Nanobody mutations at the interface with a nuclear transport factor 2 family protein

A glutamate projected from a helix among the mostly uncharged side chains of this site on the target, a nuclear transport factor 2 family protein from Gammaproteobacteria. The binder was a 113-residue nanobody, numbered sequentially rather than by an antibody scheme. All structures and effects came from computational prediction, and none was measured.

Target sequence: MSTEASCKLDIMEVMSRYALASDNKNYDLLRSLFSDDATISMQFDSDFLGGQGVHFDDPASFIAFVKETATVYRASQHLLGNPLIDVDGEVASIRVNLIGTAFYQDTSTPDTTLYGFYEVALAKMPGSWKIQKLTFTSIGSK

Starting nanobody: DVQLQASGGGSVQAGGSLRLSCVASQNTETMPFMGWYRQVPGSQRERVALIVNDATSYAGSVEGRFTISRDNAKNSIYLQMNNLKPEDSAVYYCRAVSSGDYWGQGTQVTVSS

This is the structural model for those sequences.
């Protein structure tokens, strides 16, 4: 029997592992965080209200895109903060801010910092919470 | 909807050069991910070069010979291909990811020995 606080910590750990997997280019770990039927939406432009994002109907296509994009990075860091978590039985949601920095293979290219937030729906499955829907909204970058 | 128009393909002798162009119908300044891919019949499309927020990445087989660049004033990306080899023969496609995942129609490159 898990307390609500214990569930919230577990959900934070899922998102922390998402950040770790992304930054370490560990795509097996990244894939393990998603349910098989998960969907992912990403919007890279500012002014989210007027923009259409890129949509992935499954984790494999999302991870293939992440893997291709990561080839330009020497390193990256996803820093997550200000989580807001709702748990309702075996479903949950989290909204969490991102400050993400990219350090490029080409060291003459200035570092890029991306600002935005994730909105994630999760379901409790045997052994762990799994991401069922992940939406990233970009606020801007420097 | 973003439309991508690729051009600049053709036939060239080994050791020669070509410059591919890809013109976007919308402002490329707002397109953080663009790139060039190629496909030989019967094979999967493979990544050749990417430009992500002006940082570049190349497939190992073309590094040092190919250069991707972006000119936002012309809403274009380019692929300068030097020291071409017969194994570079393929249809070359440009790609942009922004509000959606967009692909050009392709341009044929043929390198003869």
């Amino acid at each position: 029997m898990s307390t609500e606080a214990s569930c919230k910590l577990d959900i934070m750990e899922v998102m922390s592992r998402y950040a770790l997997a992304s930054d370490n280019k560990n795509y097996d770990l990244l894939r393990s965080l998603f349910s098989d039927d998960a969907t992912i939406s990403m919007q890279f432009d500012s002014d989210f209200l007027g923009g259409q994002g890129v949509h992935f109907d499954d984790p494999a296509s999302f991870i293939a895109f992440v893997k291709e994009t990561a080839t330009v990075y020497r390193a990256s860091q996803h820093l997550l903060g200000n989580p807001l978590i709702d748990v309702d039985g075996e479903v949950a949601s989290i909204r969490v801010n991102l400050i993400g920095t990219a350090f490029y293979q080409d060291t003459s290219t200035p570092d890029t910092t991306l600002y935005g937030f994730y909105e994630v729906a999760l379901a409790k499955m045997p052994g762990s919470w799994k991401i069922q829907k992940l939406t990233f909204t970009s606020i801007g970058s420097k | 909807d973003v439309q991508l128009q690729a051009s600049g393909g053709g036939s060239v002798q080994a050791g020669g050069s070509l410059r591919l162009s890809c013109v976007a119908s919308q402002n490329t300044e707002t397109m953080p991910f663009m790139g060039w891919y190629r496909q030989v019949p019967g094979s999967q499309r493979e990544r050749v070069a990417l430009i992500v927020n002006d940082a570049t990445s190349y497939a190992g087989s073309v590094e040092g010979r190919f250069t991707i660049s972006r000119d936002n004033a012309k809403n274009s990306i380019y692929l300068q291909m030097n020291n071409l080899k017969p194994e570079d023969s393929a249809v070359y496609y440009c790609r942009a990811v922004s509000s959606g995942d967009y692909w050009g129609q392709g341009t044929q490159v043929t390198v003869s020995s």

The glutamate, target Glu68, formed a salt bridge with binder Arg95 and a hydrogen bond with binder Tyr37. Each variant was built on and compared with the reference, meaning the best design so far, initially the starting nanobody.

1. P32T, S57N and G100K changed each binding loop. Binder Ser57 (CDR2) had hydrogen-bonded to target Thr71 and rested against Val72, while Pro32 (CDR1) and Gly100 (CDR3) grazed target Phe44 and Gly53, respectively. In the modelled complex, the variant bound far less favorably than the reference. No reliable pose emerged to show why, and the mutations were dropped.

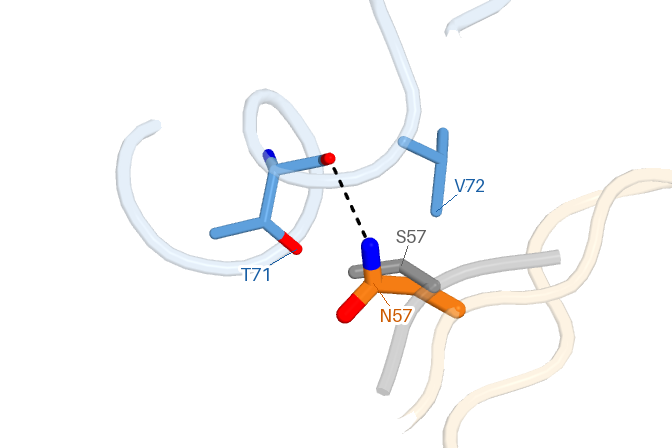
S57N beside target Thr71 and Val72, with the old side chain gray, the new one orange and target residues blue. In every panel, a dashed line is a polar contact in that particular model; the text counts only contacts that most of the models share.

2. V52F, N53W and S98M enlarged side chains in CDR2 and CDR3. Binder Val52 had contacted target Val72, Asn53 had brushed Tyr104, and Ser98 had skimmed Gln52 and Val54. Relative to the reference, the mutations seemed to leave predicted complex formation about unchanged. Phe52 reached target Phe65, Thr69, Val72 and Tyr73, Trp53 met Phe44, and Met98 stayed peripheral. The added bulk apparently fitted without net benefit, and the reference stood.

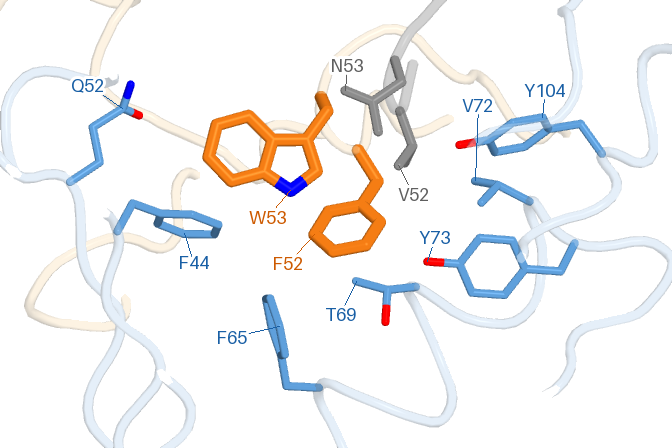
V52F and N53W with target Phe44, Phe65, Thr69, Val72, Tyr73 and Tyr104.

3. F33L, S57L and S98L put leucine in each loop. Binder Phe33 (CDR1) had lain against target Phe65, Ser57 had bonded to Thr71, and Ser98 had made only glancing contact. The resulting nanobody was predicted to be a much looser binder than the reference and was discarded. Its placement was uncertain, though losing an aromatic ring and a hydrogen-bonding hydroxyl plausibly contributed.

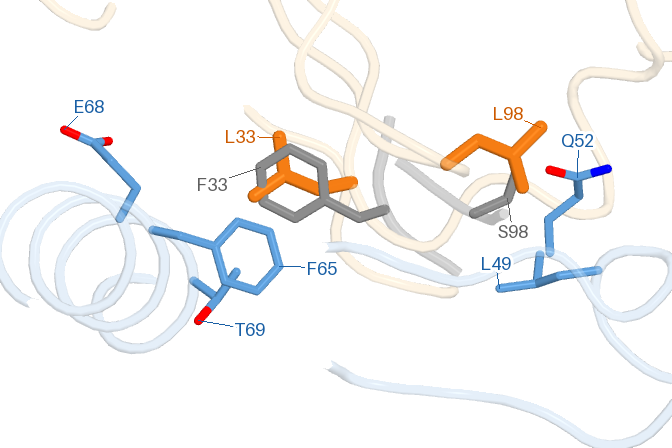
F33L and S98L with target Leu49, Gln52, Phe65, Glu68 and Thr69.

4. V97S and S98Y altered CDR3, where binder Val97 had sat against target Val54 and Phe65, with Ser98 at the margin. With these mutations in place, computed binding was much weaker than for the reference, which was retained. No dependable pose was found. A small polar serine probably suited that hydrophobic patch poorly, although the tyrosine could also have interfered.

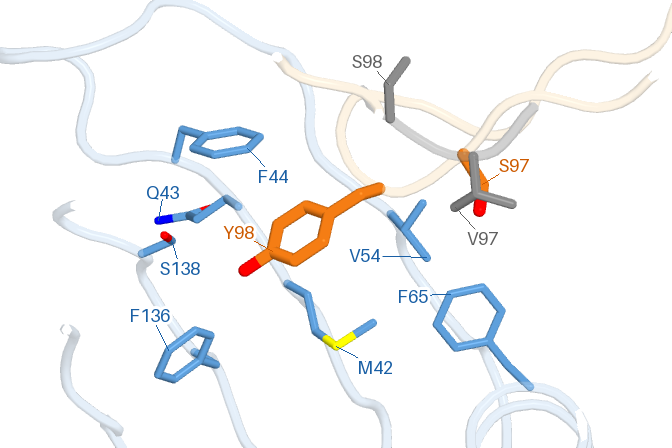
V97S and S98Y among target residues including Phe44, Val54 and Phe65.

5. F33N, S57G and V97R replaced the binder's Phe33 and Val97, both against target Phe65, and its Ser57, bonded to Thr71. In simulations, the variant was computed to bind far less favorably than the reference and was set aside. It had no well-defined position on the target. Polar and charged groups would likely be costly to bury against a phenyl ring.

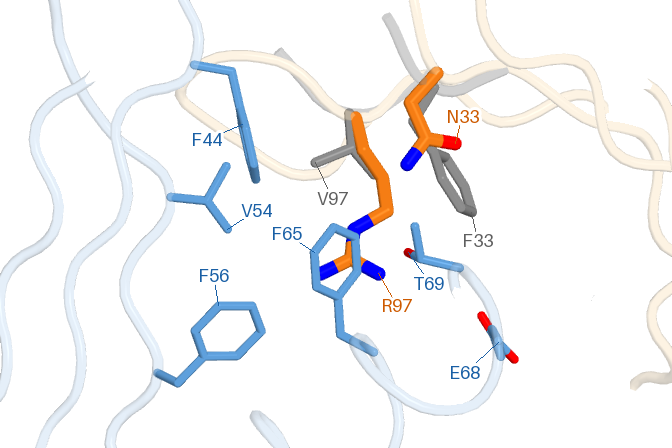
V97R and F33N overlaid on the reference pose, near target Val54, Phe56, Phe65 and Glu68.

6. F33N, N53Y and V97I again changed the binder residues touching target Phe65, along with Asn53 at the edge of target Tyr104. Relative to the reference, they seemed to strongly disfavor predicted complex formation and were not kept. The pose was unresolved. Since isoleucine is a mild replacement and position 53 had accepted tryptophan, F33N was the likeliest cause.

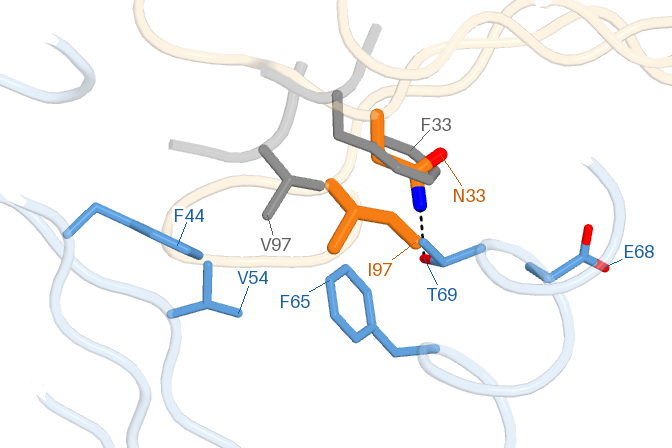
V97I and F33N with target Phe44, Val54, Phe65, Glu68 and Thr69.

7. F33Y added a hydroxyl to the ring facing target Phe65, and L50R replaced a CDR2 leucine lying along target Glu68. The result was expected to be a far looser binder than the reference and was dropped. No trustworthy pose showed whether arginine could pair with the glutamate. Either larger side chain may have crowded the helix.

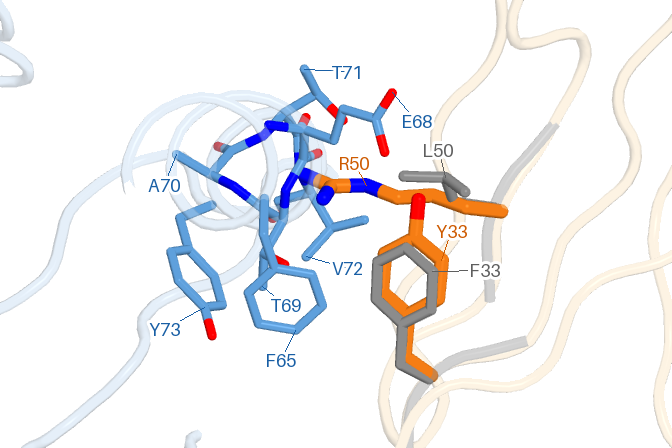
F33Y and L50R overlaid on the reference pose, near target Phe65, Glu68, Thr69 and Val72.

8. P32A, D54P and V97F came together. Binder Pro32 had grazed target Phe44, Asp54 (CDR2) had lacked a steady partner, and Val97 had touched Val54 and Phe65. With these in place, predicted binding was much stronger than for the reference, and this variant replaced it. Phe97 lay against target Phe56 and Phe65, Ala32 met Phe65, and Pro54 contacted Tyr104 and Thr109. Binder framework Arg47 gained a salt bridge to Glu68, and Val52 reached Thr69. Fuller coverage of the aromatic surfaces probably helped, but no single mutation could be credited.

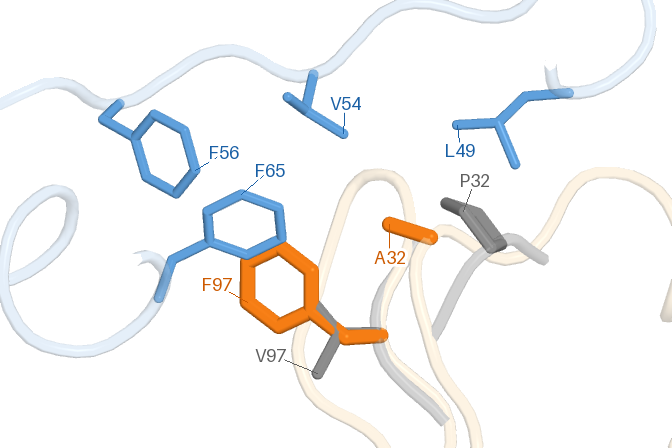
V97F and P32A near target Leu49, Val54, Phe56 and Phe65, with the earlier binder overlaid on the variant's pose.

9. F33H and S98G changed binder Phe33, which now spanned target Phe65, Glu68 and Thr69, and Ser98, which skimmed Val54. In the modelled complex, the variant bound far less favorably than the reference and was discarded. His33 kept those neighbors and hydrogen-bonded to Thr69, and CDR2 gained contact with target Leu49. However, binder Phe97 left Phe56, Ser57 lost its bond to Thr71, and Tyr37 no longer pressed against Glu68. A more polar ring or a more flexible CDR3 may have shifted the fit.

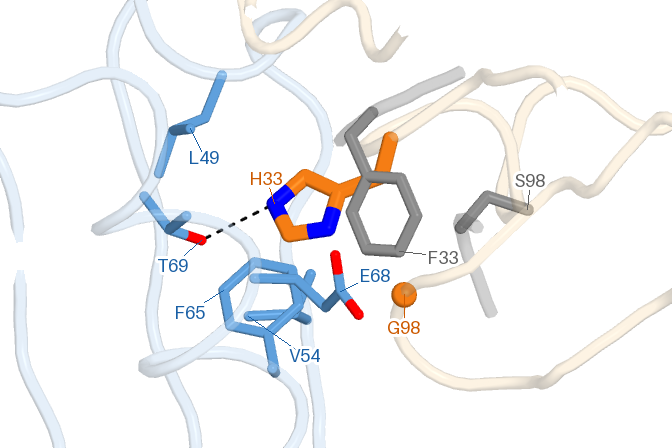
F33H and S98G with target Leu49, Val54, Phe65, Glu68 and Thr69.

10. F33K, A55M and R95N replaced the binder's ring on the helix, its CDR2 alanine against target Val72 and Tyr104, and its CDR3 arginine paired with Glu68. Relative to the reference, they appeared to strongly disfavor computed complex formation and were dropped. The binder could not be placed reliably. Loss of the ring, loss of the salt bridge and crowding by methionine were all plausible causes.

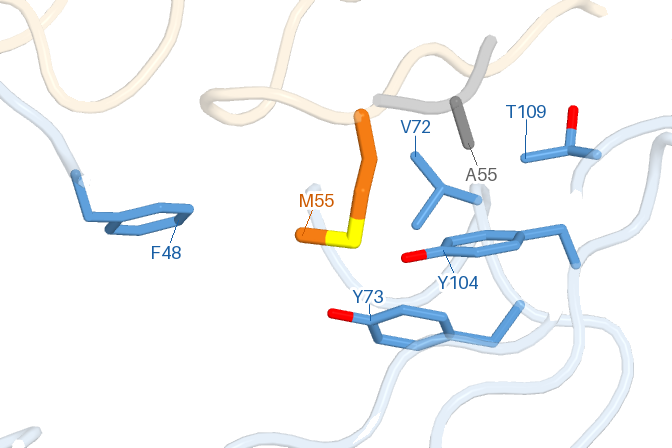
A55M with target Phe48, Val72, Tyr73, Tyr104 and Thr109.

11. F33L and L50V shrank binder side chains that had both contacted target Glu68, with Phe33 also covering Phe65 and Thr69. The resulting nanobody was modelled as a much looser binder than the reference, which stood. Leu33 retained only Glu68, Val50 scarcely reached the helix, and binder Arg47 lost its salt bridge. A new bond from Ser57 to the target Thr71 backbone apparently could not offset the thinner packing.

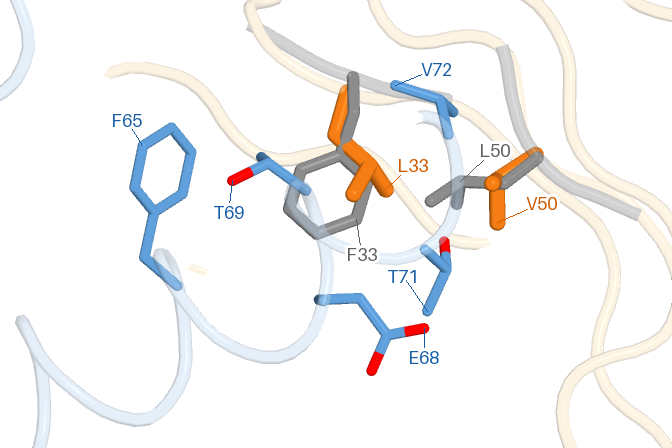
F33L and L50V with target Phe65, Glu68, Thr69, Thr71 and Val72.

12. V52Y and A55F put rings into CDR2, where binder Val52 had touched target Thr69 and Val72, and Ala55 had touched Val72 and Tyr104. With both in place, predicted binding was far weaker than for the reference, and neither was kept. No credible pose emerged. Position 52 had earlier accepted phenylalanine, so bulk at 55 or the tyrosine hydroxyl seemed the likelier difficulty.

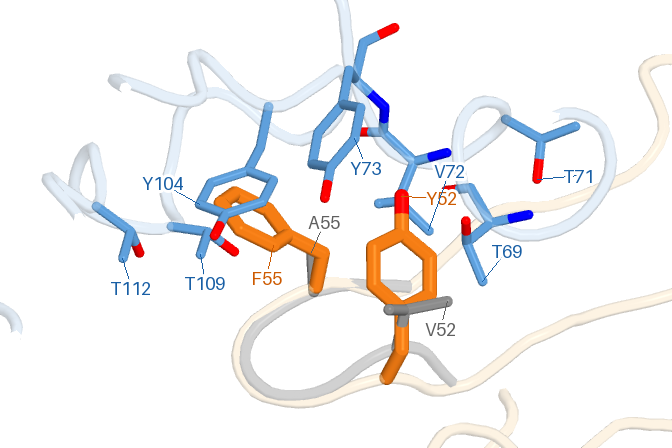
V52Y and A55F overlaid on the reference pose, near target Thr69, Val72, Tyr73 and Tyr104.

13. T30D and T56V changed binder Thr30 (CDR1), which had rested on target Gln52, and Thr56 (CDR2), which had brushed Val72 and Asp106. In simulations, the variant was predicted to bind more favorably than the reference and took its place. Asp30 only skimmed target Gly50 to Gln52, and Val56 grazed Val72. Elsewhere, binder Asn53 hydrogen-bonded to the target Asp47 backbone and paired backbone to backbone with Leu49, which Val52 also contacted. The benefit was probably indirect, through better seating of this target loop against CDR2.

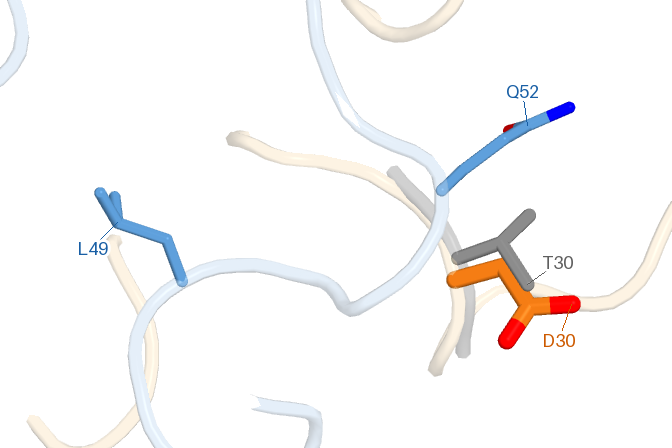
T30D with target Leu49 and Gln52.

14. F33I and S57Q replaced the binder's ring over target Phe65, Glu68 and Thr69 and its serine on Thr71 and Val72. Relative to the reference, the pair seemed to strongly disfavor predicted complex formation and was set aside. Ile33 kept the same partners and Gln57 bonded to both the side chain and backbone of Thr71, but packing of position 57 on Val72 and of binder Leu50 on Glu68 was lost. These modest changes did not fully explain so large an effect.

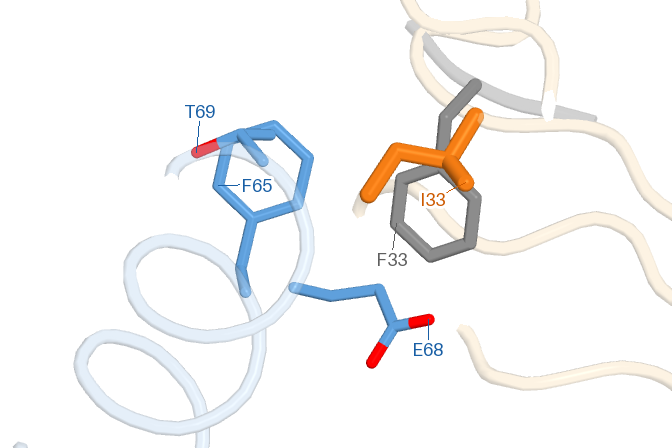
F33I with target Phe65, Glu68 and Thr69.

15. E29Y, F33M and V52T changed binder Glu29 (CDR1), which had grazed target Gly50, Phe33 on the helix, and Val52 against target Leu49, Thr69 and Val72. The result was predicted to be a far looser binder than the reference and was dropped. Tyr29 met target Ser46 and hydrogen-bonded to Asp47, but Met33 kept only Thr69, Thr52 kept only Leu49, and binder Phe97 lost target Val54. New contacts at the rim apparently did not repay lost hydrophobic packing at the center.

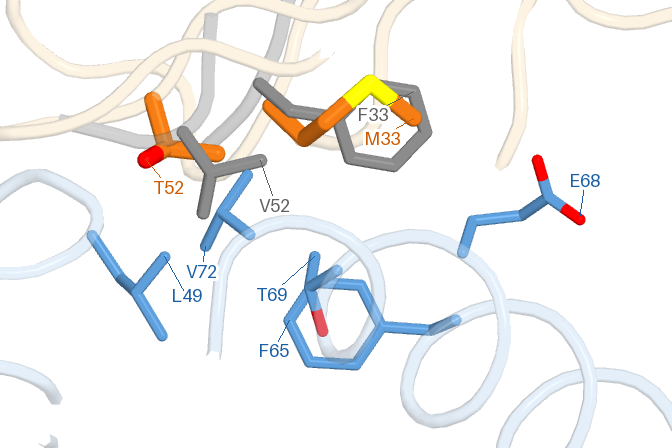
F33M and V52T with target Leu49, Phe65, Glu68, Thr69 and Val72.

The best design overall was variant 13, which carried T30D, P32A, D54P, T56V and V97F. It had a confidently modelled interface and was predicted to bind far more strongly than the starting nanobody.

Final nanobody: DVQLQASGGGSVQAGGSLRLSCVASQNTEDMAFMGWYRQVPGSQRERVALIVNPAVSYAGSVEGRFTISRDNAKNSIYLQMNNLKPEDSAVYYCRAFSSGDYWGQGTQVTVSS

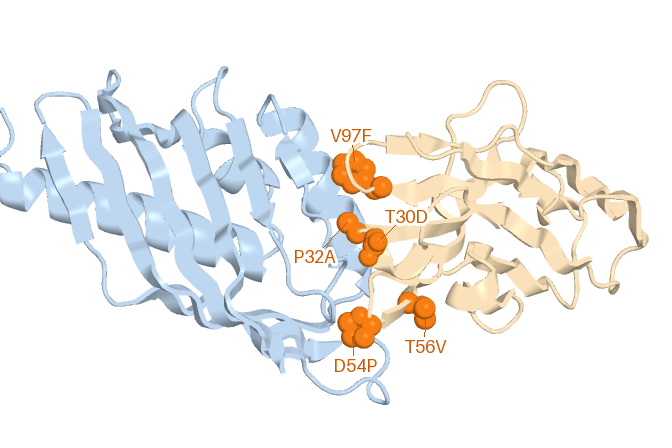
The whole final complex, with the target pale blue, the binder pale orange and side chains that differ from the start as orange spheres.

The predictions favored hydrophobic cover for target Val54, Phe56 and Phe65, supplied by binder Phe97, Phe33 and a small Ala32. Around target Glu68, they favored a binder that kept charged Arg47 and Arg95, the hydroxyl of Tyr37 and nonpolar Leu50. In CDR2, the preferred design set compact Val52, Pro54 and Ala55 against target Leu49, Val72 and Tyr104, with hydrogen bonds from Asn53 to the target loop backbone and from Ser57 to Thr71.

The predictions argued against replacing binder Phe33, Leu50 or Ser57, placing polar residues at 97, or enlarging Ala55. Every variant that did so fared much worse, although each carried other mutations, so individual costs remained inferences. Extra contacts alone, such as those from large rings at 52 and 53, did not improve predicted binding.